Q: The binder covers a patch of strands and loops near the C-terminal end of its target, a peptidase inhibitor from Streptomyces.

The target sequence is: MNIRSNVRQRLALTAAAAAAAGGLALAPAAGAFAAPAPTQHGSVTLQRAPGNCPRGYLCVYPKPNYKGTPKKVAGNNRDLRRYGGAFSHPWSAFNNGTRCNVTVYERPNYRGGHAKLNRGTGWTYIGGNIMTIYSNKWC

The starting minibinder is: QNEELFQEAIGIVKSNPTMSSRTKRRPAKNFPGDLKLSVIFVEQVLDLDEDQRKLLEKIKEEIKKQ

Folding the sequences together gives this model.
Amino acid sequence: MNIRSNVRQRLALTAAAAAAAGGLALAPAAGAFAAPAPTQHGSVTLQRAPGNCPRGYLCVYPKPNYKGTPKKVAGNNRDLRRYGGAFSHPWSAFNNGTRCNVTVYERPNYRGGHAKLNRGTGWTYIGGNIMTIYSNKWC
Amino acid sequence: QNEELFQEAIGIVKSNPTMSSRTKRRPAKNFPGDLKLSVIFVEQVLDLDEDQRKLLEKIKEEIKKQ
């Protein structure tokens, strides 16, 4: 198991192609992420973007399951505290970006605890008080 | 039963380097007693290492048995 994962991952991931041959989709369907009955998994399964989350945006919601009016941001943002609201109490979030994954951080300036939200996916439940999203960086 | 599985899921949150001290300080209070919601958060948001992923899969299998 570690024959290909440990050493080659470090070197192959320098290419960031991370994609197993033929793409990231090889892992999801039968694996840990393929749960058709559950609504949305934020990890590897592409989801339909909420109608109020425009393309190119990270959208963060004040309620679970993309409910309520989101706060929406594009690009890299070093200090999302200025927007308040759902960034201080995120209940769900969707990455409707066009290029890559977004990393969100609990503190401004890309510091503190962080989590990666894959493109075309969302987190249906973040808990509101479990974390903050005070900065974000794409790719 | 469900309480034990919930505490295992919370244990993943407490030990995960993705989360801040705020998250680790009150994980049980932030998950209002819902094992499935705890599993959703852990699976979707946290960057799990191999041991944590194996533990999560065990928790999910135990939930399916119920």

What is that surface like?

A: It mixes the aromatic W123 and Y125 and the nonpolar I126, I130 and M131 with the acidic E106 and accessible backbone at H114 and T124. Every structure and binding outcome here is a computational prediction, not a measurement.

Q: Each trial is compared with the baseline, the best design so far. Binder L37, in helix 3, rests against target Y125. What's the likely effect of L37->N?

A: Likely a gain in binding, and this becomes the baseline. N37 still rests against Y125, so the contacts don't explain the gain, though a hydrophobic side chain seems unnecessary here.

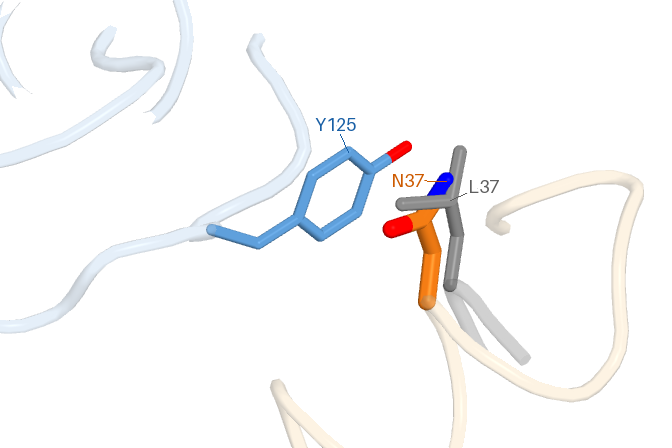
L37->N beside target Y125, with the old side chain gray, the new one orange and target residues blue, as in all the close-ups. Only one of the repeated predictions is pictured each time, with dashes for its possible hydrogen bonds; some don't hold up in repeat predictions, and the text doesn't count them.

Q: Binder R26, in helix 2, hydrogen-bonds to the backbone of target N129, while F41, in helix 3, packs against target I126 and I130. With R26->H and F41->K, how would affinity compare?

A: Predicted affinity is much lower, with no reliable bound arrangement. Histidine has less reach than arginine, and lysine puts a charge against two isoleucines. Either could be responsible.

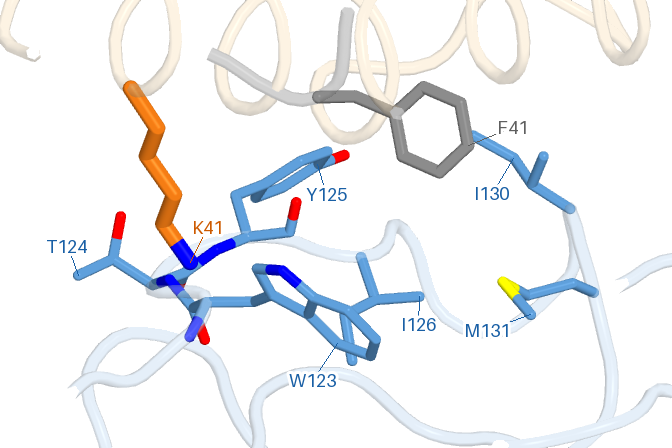
F41->K overlaid on the baseline pose, near target I126 and I130.

Q: Binder E43, in helix 3, and L48, in the following loop, have no lasting target contact. Should E43->K with L48->F bind worse?

A: Yes, far worse in the prediction, which finds no convincing complex. The contacts offer no explanation, and the charge reversal can't be separated from the added bulk.

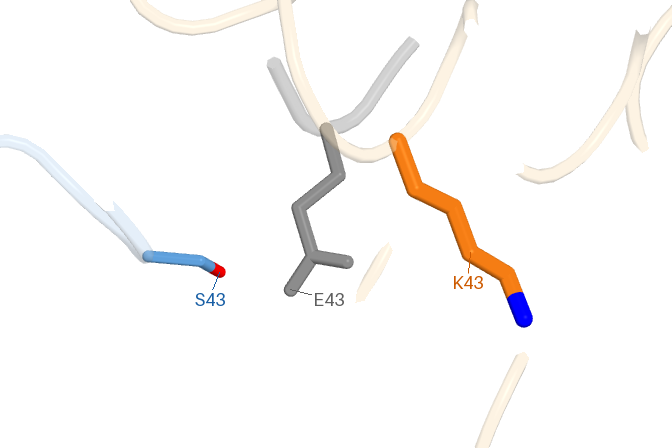
E43->K overlaid on the baseline pose, near target S43.

Q: Binder V45, in helix 3, leans on target W123. Would V45->L make binding worse or better?

A: Much worse, by prediction, and the binder's placement becomes uncertain. Leucine is also hydrophobic but extends farther, so the space beside the tryptophan may suit only a compact side chain.

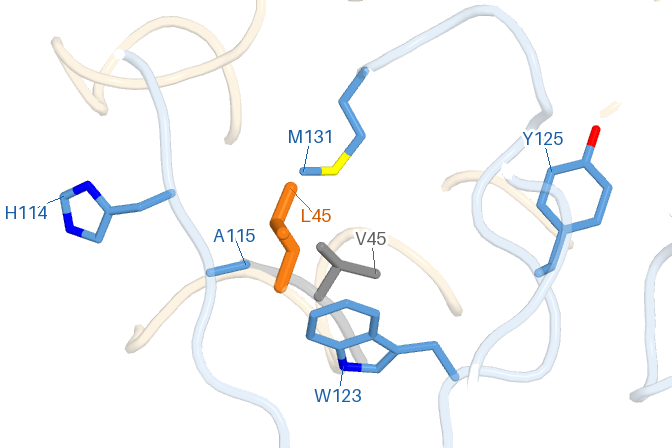
V45->L overlaid on the baseline pose, near target W123 and A115.

Q: Back to binder E43, which makes no steady contact. What's the likely effect of E43->A alone?

A: Likely a large loss in binding, with no trustworthy pose. No lost contact accounts for it. The glutamate might help indirectly, through the binder's own structure or overall charge.

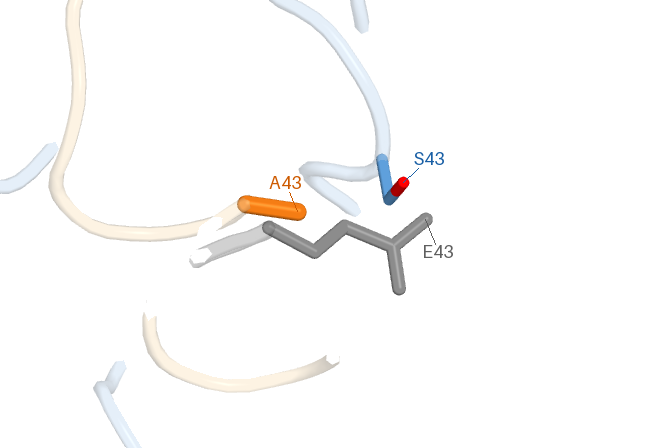
E43->A overlaid on the baseline pose, near target S43.

Q: Binder T23, in helix 2, hydrogen-bonds to target E106 and the backbone of I130, and F41 sits against target I126 and I130. Imagine T23->Y with F41->M. How would affinity compare?

A: It is expected to be far lower, and no dependable complex emerges. Tyrosine may be too big for threonine's close hydrogen bonds, while methionine lacks phenylalanine's flat face. Their separate effects are unknown.

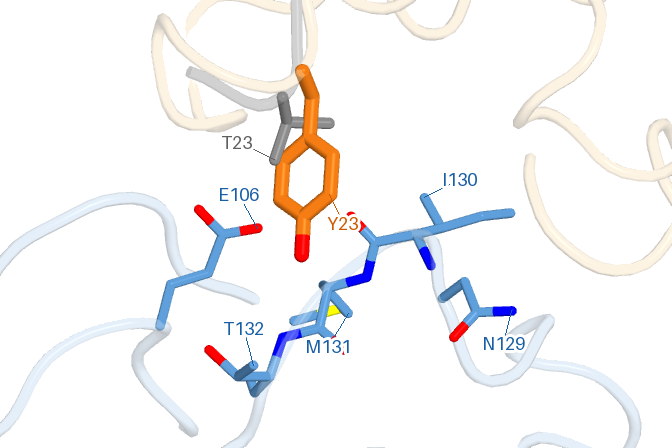
T23->Y overlaid on the baseline pose, near target E106, I130 and M131.

Q: Should F41->L alone, at that same contact with target I126 and I130, bind worse?

A: Yes, the prediction is far worse, without a settled binding position. Leucine keeps the hydrophobic character, so the ring's size or shape probably matters.

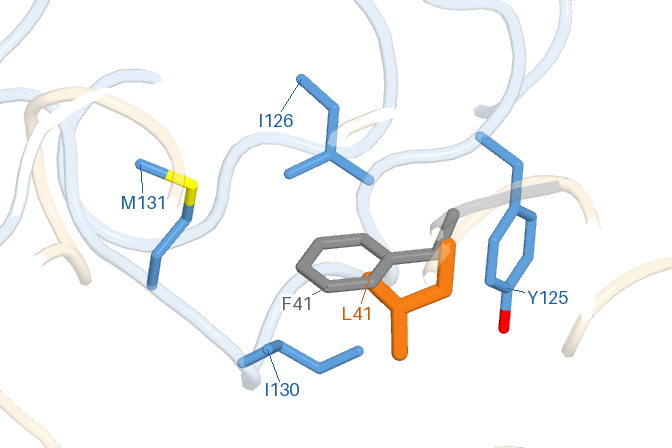
F41->L overlaid on the baseline pose, near target I126 and I130.

Q: Would F41->W, putting a larger ring against those two isoleucines, make binding worse or better?

A: Much worse, as modelled, again with no credible pose. Since both smaller and larger replacements fare badly, the site seems closely matched to phenylalanine.

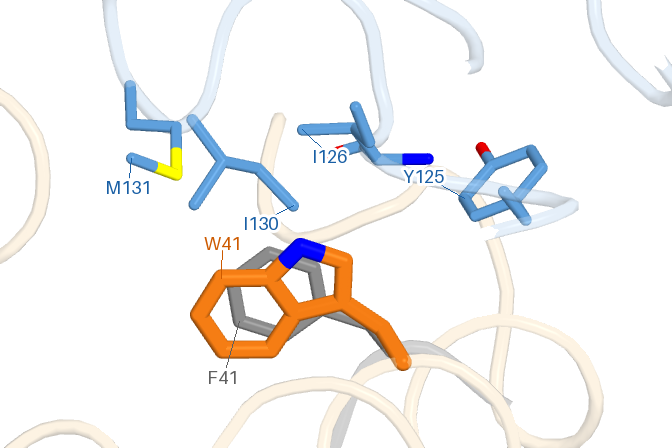
F41->W overlaid on the baseline pose, near target Y125, I126 and I130.

Q: Binder Q44, in helix 3, touches target W123 and hydrogen-bonds to it through backbone. It also hydrogen-bonds to both the backbone and side chain of target T124. What's the likely effect of Q44->F?

A: Likely a large loss in binding, and the complex is no longer well defined. Glutamine's amide can both donate and accept hydrogen bonds, and phenylalanine's ring probably cannot replace that pairing with T124.

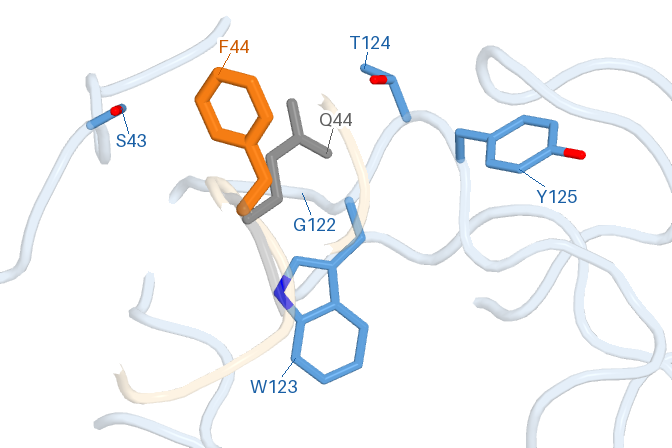
Q44->F overlaid on the baseline pose, near target W123 and T124.

Q: Two binder loop residues change next. T18 makes a backbone-to-backbone hydrogen bond with target H114 and touches A115, while P32 lies against target Y125 and I130. With T18->S and P32->K, how would affinity compare?

A: Predicted affinity is much higher, and both mutations join the baseline. S18 keeps the backbone bond and now packs against H114, while K32 has no lasting target contact. The binder shifts, adding packing from its T23 to target E106 and from its R26 and P27 to target I130. That reseating of helix 2 may explain the gain, but neither mutation can be credited alone.

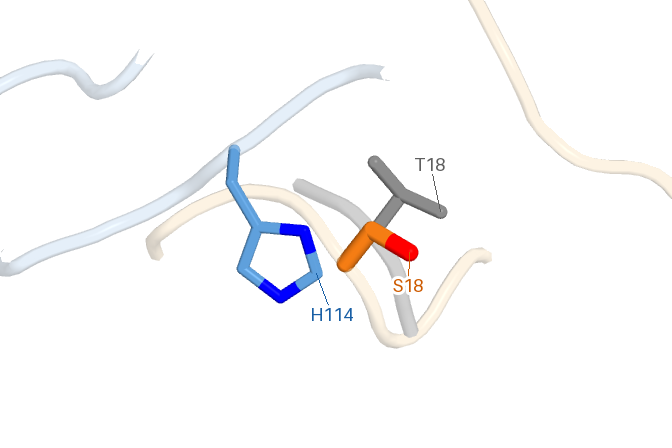
T18->S beside target H114, with the old binder overlaid on the new pose.

Q: Binder M19, in a loop, nestles against target M131. Should M19->Q bind worse?

A: Yes, it is predicted to be far worse, with no clear docking position. Glutamine is similar in length but polar, which probably makes it a poor partner for methionine.

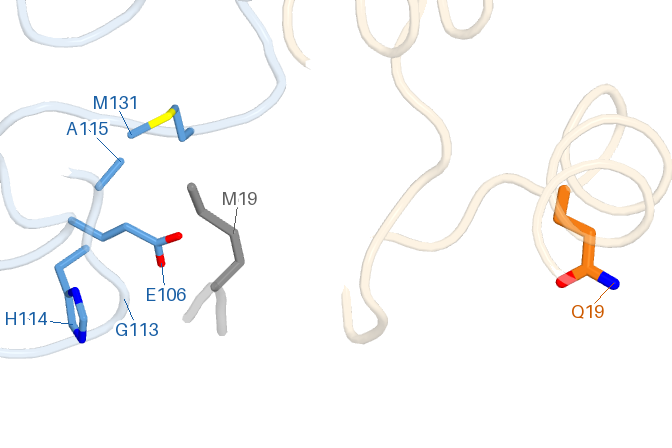
M19->Q overlaid on the baseline pose, near target H114 and M131.

Q: Binder I40, in helix 3, packs against target Y125. Would I40->L make binding worse or better?

A: Much worse, according to the prediction. L40 still touches Y125, so the contacts don't reveal why. The two are isomers, which suggests that the position of the branch matters.

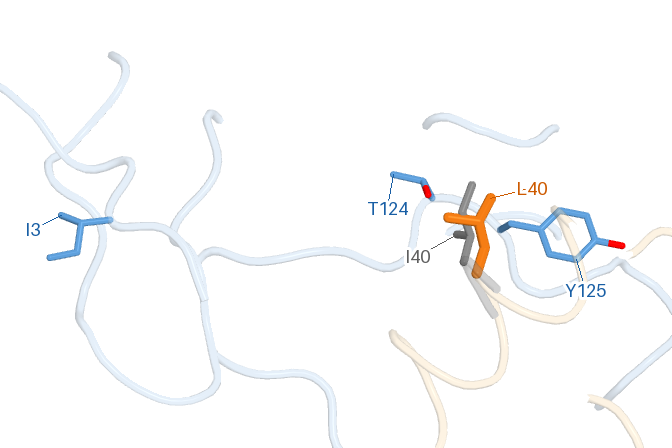
I40->L near target T124 and Y125.

Q: Taking binder I40, on target Y125, together with E43, which has no steady partner, what's the likely effect of I40->F and E43->D?

A: Likely a large loss in binding. F40 stays against Y125, D43 finds no partner, and binder M19 gains a contact with target H114. The ring may fit less well than isoleucine, or the shorter acid may be responsible, but the contacts don't settle it.

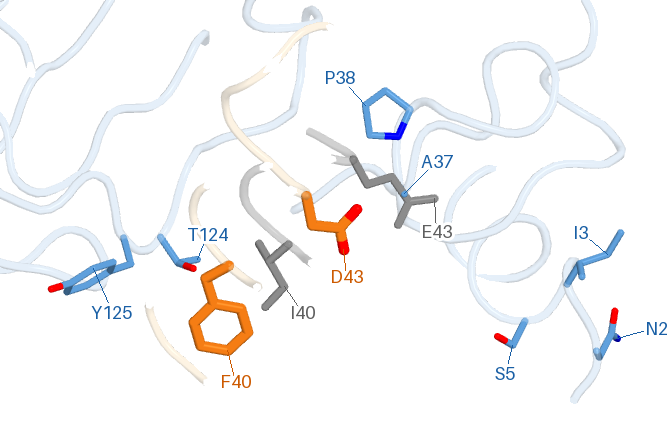
I40->F and E43->D, with target T124, Y125 and I3 among the residues nearby.

Q: Return to binder M19, against target M131, and imagine M19->L. How would affinity compare?

A: It is predicted to be higher, so L19 enters the baseline. Leucine keeps the M131 contact. Binder S20 gains a backbone hydrogen bond to target E106, and binder T23 now touches M131 but loses its bond to the backbone of target I130. Given the glutamine result, this position seems to need a nonpolar side chain, and the less flexible leucine may seat the loop better.

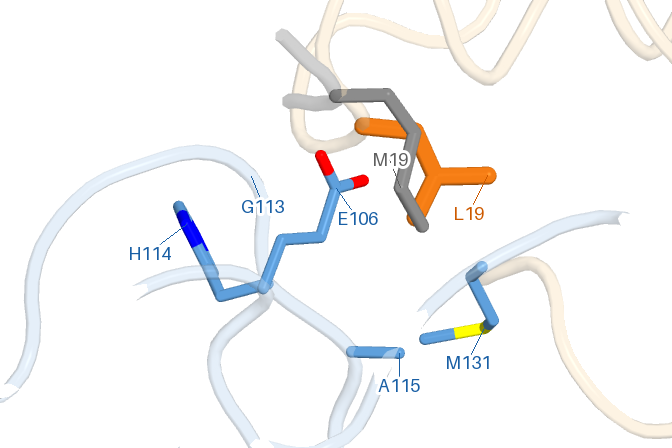
M19->L near target E106, H114 and M131.

Q: Binder S21, in helix 2, has no lasting target contact, and I40 lies on target Y125. Should S21->G with I40->Q bind worse?

A: Yes, far worse in the model, with no reliable pose. Glycine could loosen the helix, and glutamine could spoil the packing on Y125. The trial can't distinguish these.

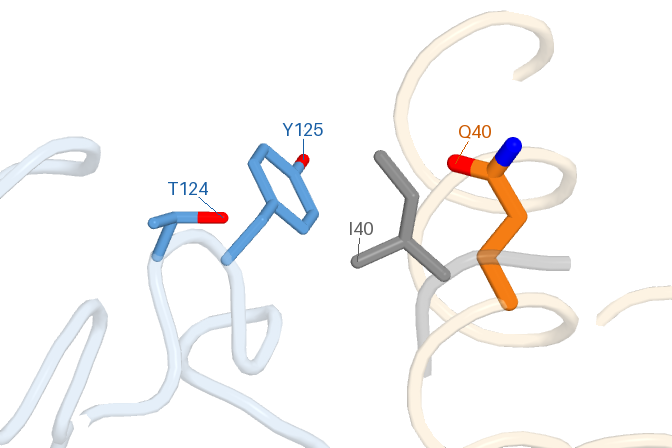
I40->Q near target T124 and Y125.

Q: Binder D47, in the loop after helix 3, has no steady partner on the target. Would D47->W make binding worse or better?

A: Much worse, by prediction. W47 reaches the target's Q40 and H41, but the pose shifts and binder L19 loses target M131. The new contact may come at the expense of a more useful one.

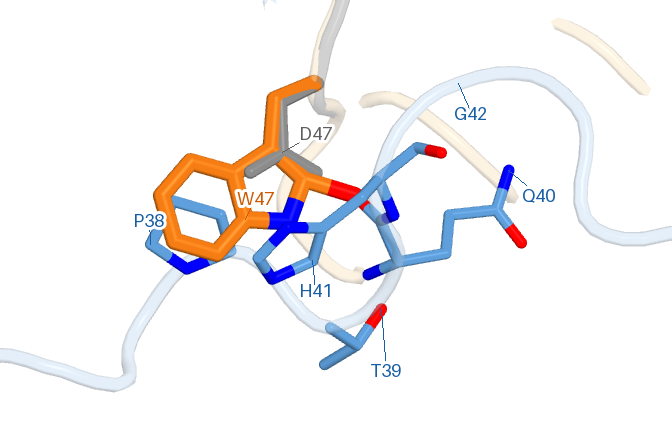
D47->W near target Q40 and H41, with the old binder overlaid on the new pose.

Q: Neither binder L46, in that same loop, nor K60, in helix 4, keeps a target contact. What's the likely effect of L46->I with K60->L?

A: Likely a large loss in binding, with no convincing complex. Interface contacts don't explain it, though either mutation might disturb the binder's own fold.

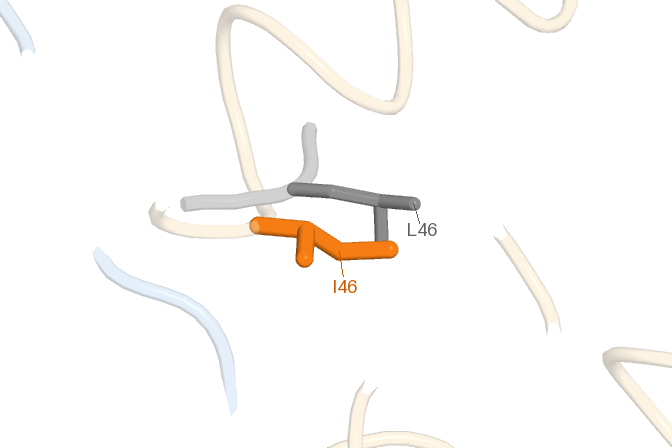
L46->I overlaid on the baseline pose, with no target residue close enough to draw.

Q: Binder F31, in helix 2, packs against target Y125 and I130. Imagine F31->W together with L46->I, which lies away from the target. How would affinity compare?

A: It is expected to be far lower, and the binder's position is unresolved. Tryptophan may crowd Y125 and I130. However, L46->I appears in the previous loss too and is never tried alone, so the cause stays open.

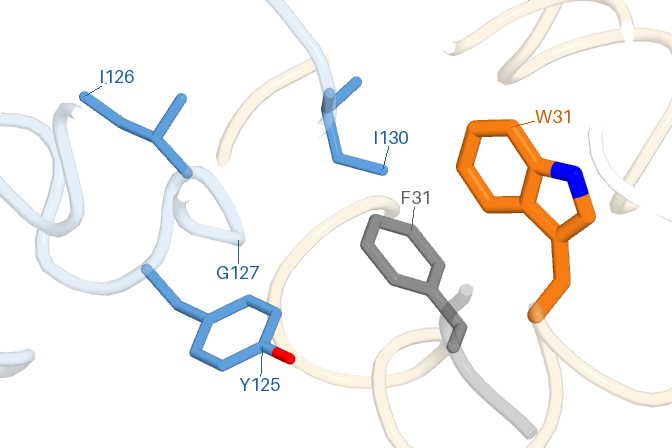
F31->W overlaid on the baseline pose, near target Y125 and I130.

Q: Binder R26 now packs against target I130 and hydrogen-bonds to its backbone. Should R26->M bind worse?

A: Yes, it is predicted to bind worse, though the loss is milder than the earlier ones. M26 keeps the packing, but the hydrogen bond goes and the pose shifts. Methionine can mimic arginine's nonpolar stem, yet lacks the tip that probably anchors it.

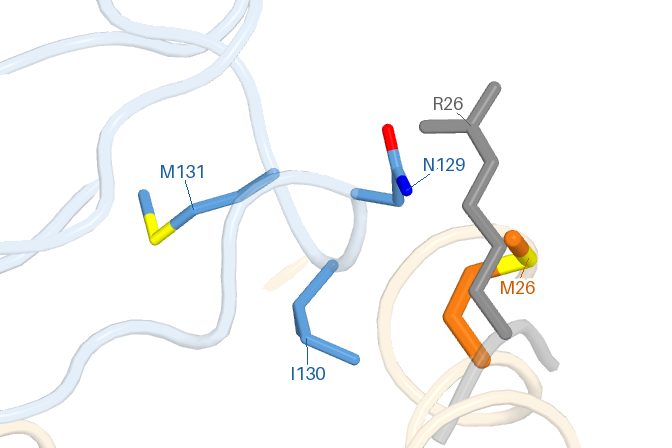
R26->M near target N129, I130 and M131.

Q: Which design comes out best overall?

A: The one carrying L37->N, T18->S, P32->K and M19->L. It is predicted to bind far better than the start, with a confidently modelled interface.

Its sequence is: QNEELFQEAIGIVKSNPSLSSRTKRRPAKNFKGDLKNSVIFVEQVLDLDEDQRKLLEKIKEEIKKQ

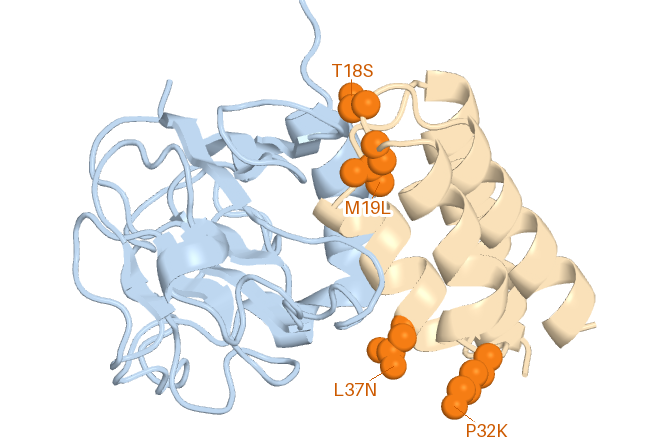
The whole final complex, with the target pale blue, the binder pale orange and side chains that differ from the start as orange spheres.

Q: So what does this target want from a binder?

A: The predictions favor closely fitted nonpolar packing bordered by hydrogen bonds. On the binder, that means phenylalanine at 41 against target I126 and I130, isoleucine at 40 against Y125, a compact valine at 45 against W123, and leucine at 19 against M131. Binder P27, N30 and F31 also cover target I130, although no trial isolates their roles.

For polar contacts, they favor binder Q44 pairing with target T124, and binder R26 reaching the backbone of target I130. The best design also holds target E106 with the small hydroxyl-bearing S20 and T23, and the H114 backbone with S18. Asparagine is preferred to leucine at binder position 37, while S18 and K32 are supported only as a pair.

They argue against resizing binder F41, swapping I40 or V45 for leucine, making position 19 polar, or removing the hydrogen-bonding groups at 26 and 44. Residues without target contacts need care too, since E43->A and D47->W each bring a large predicted loss in binding.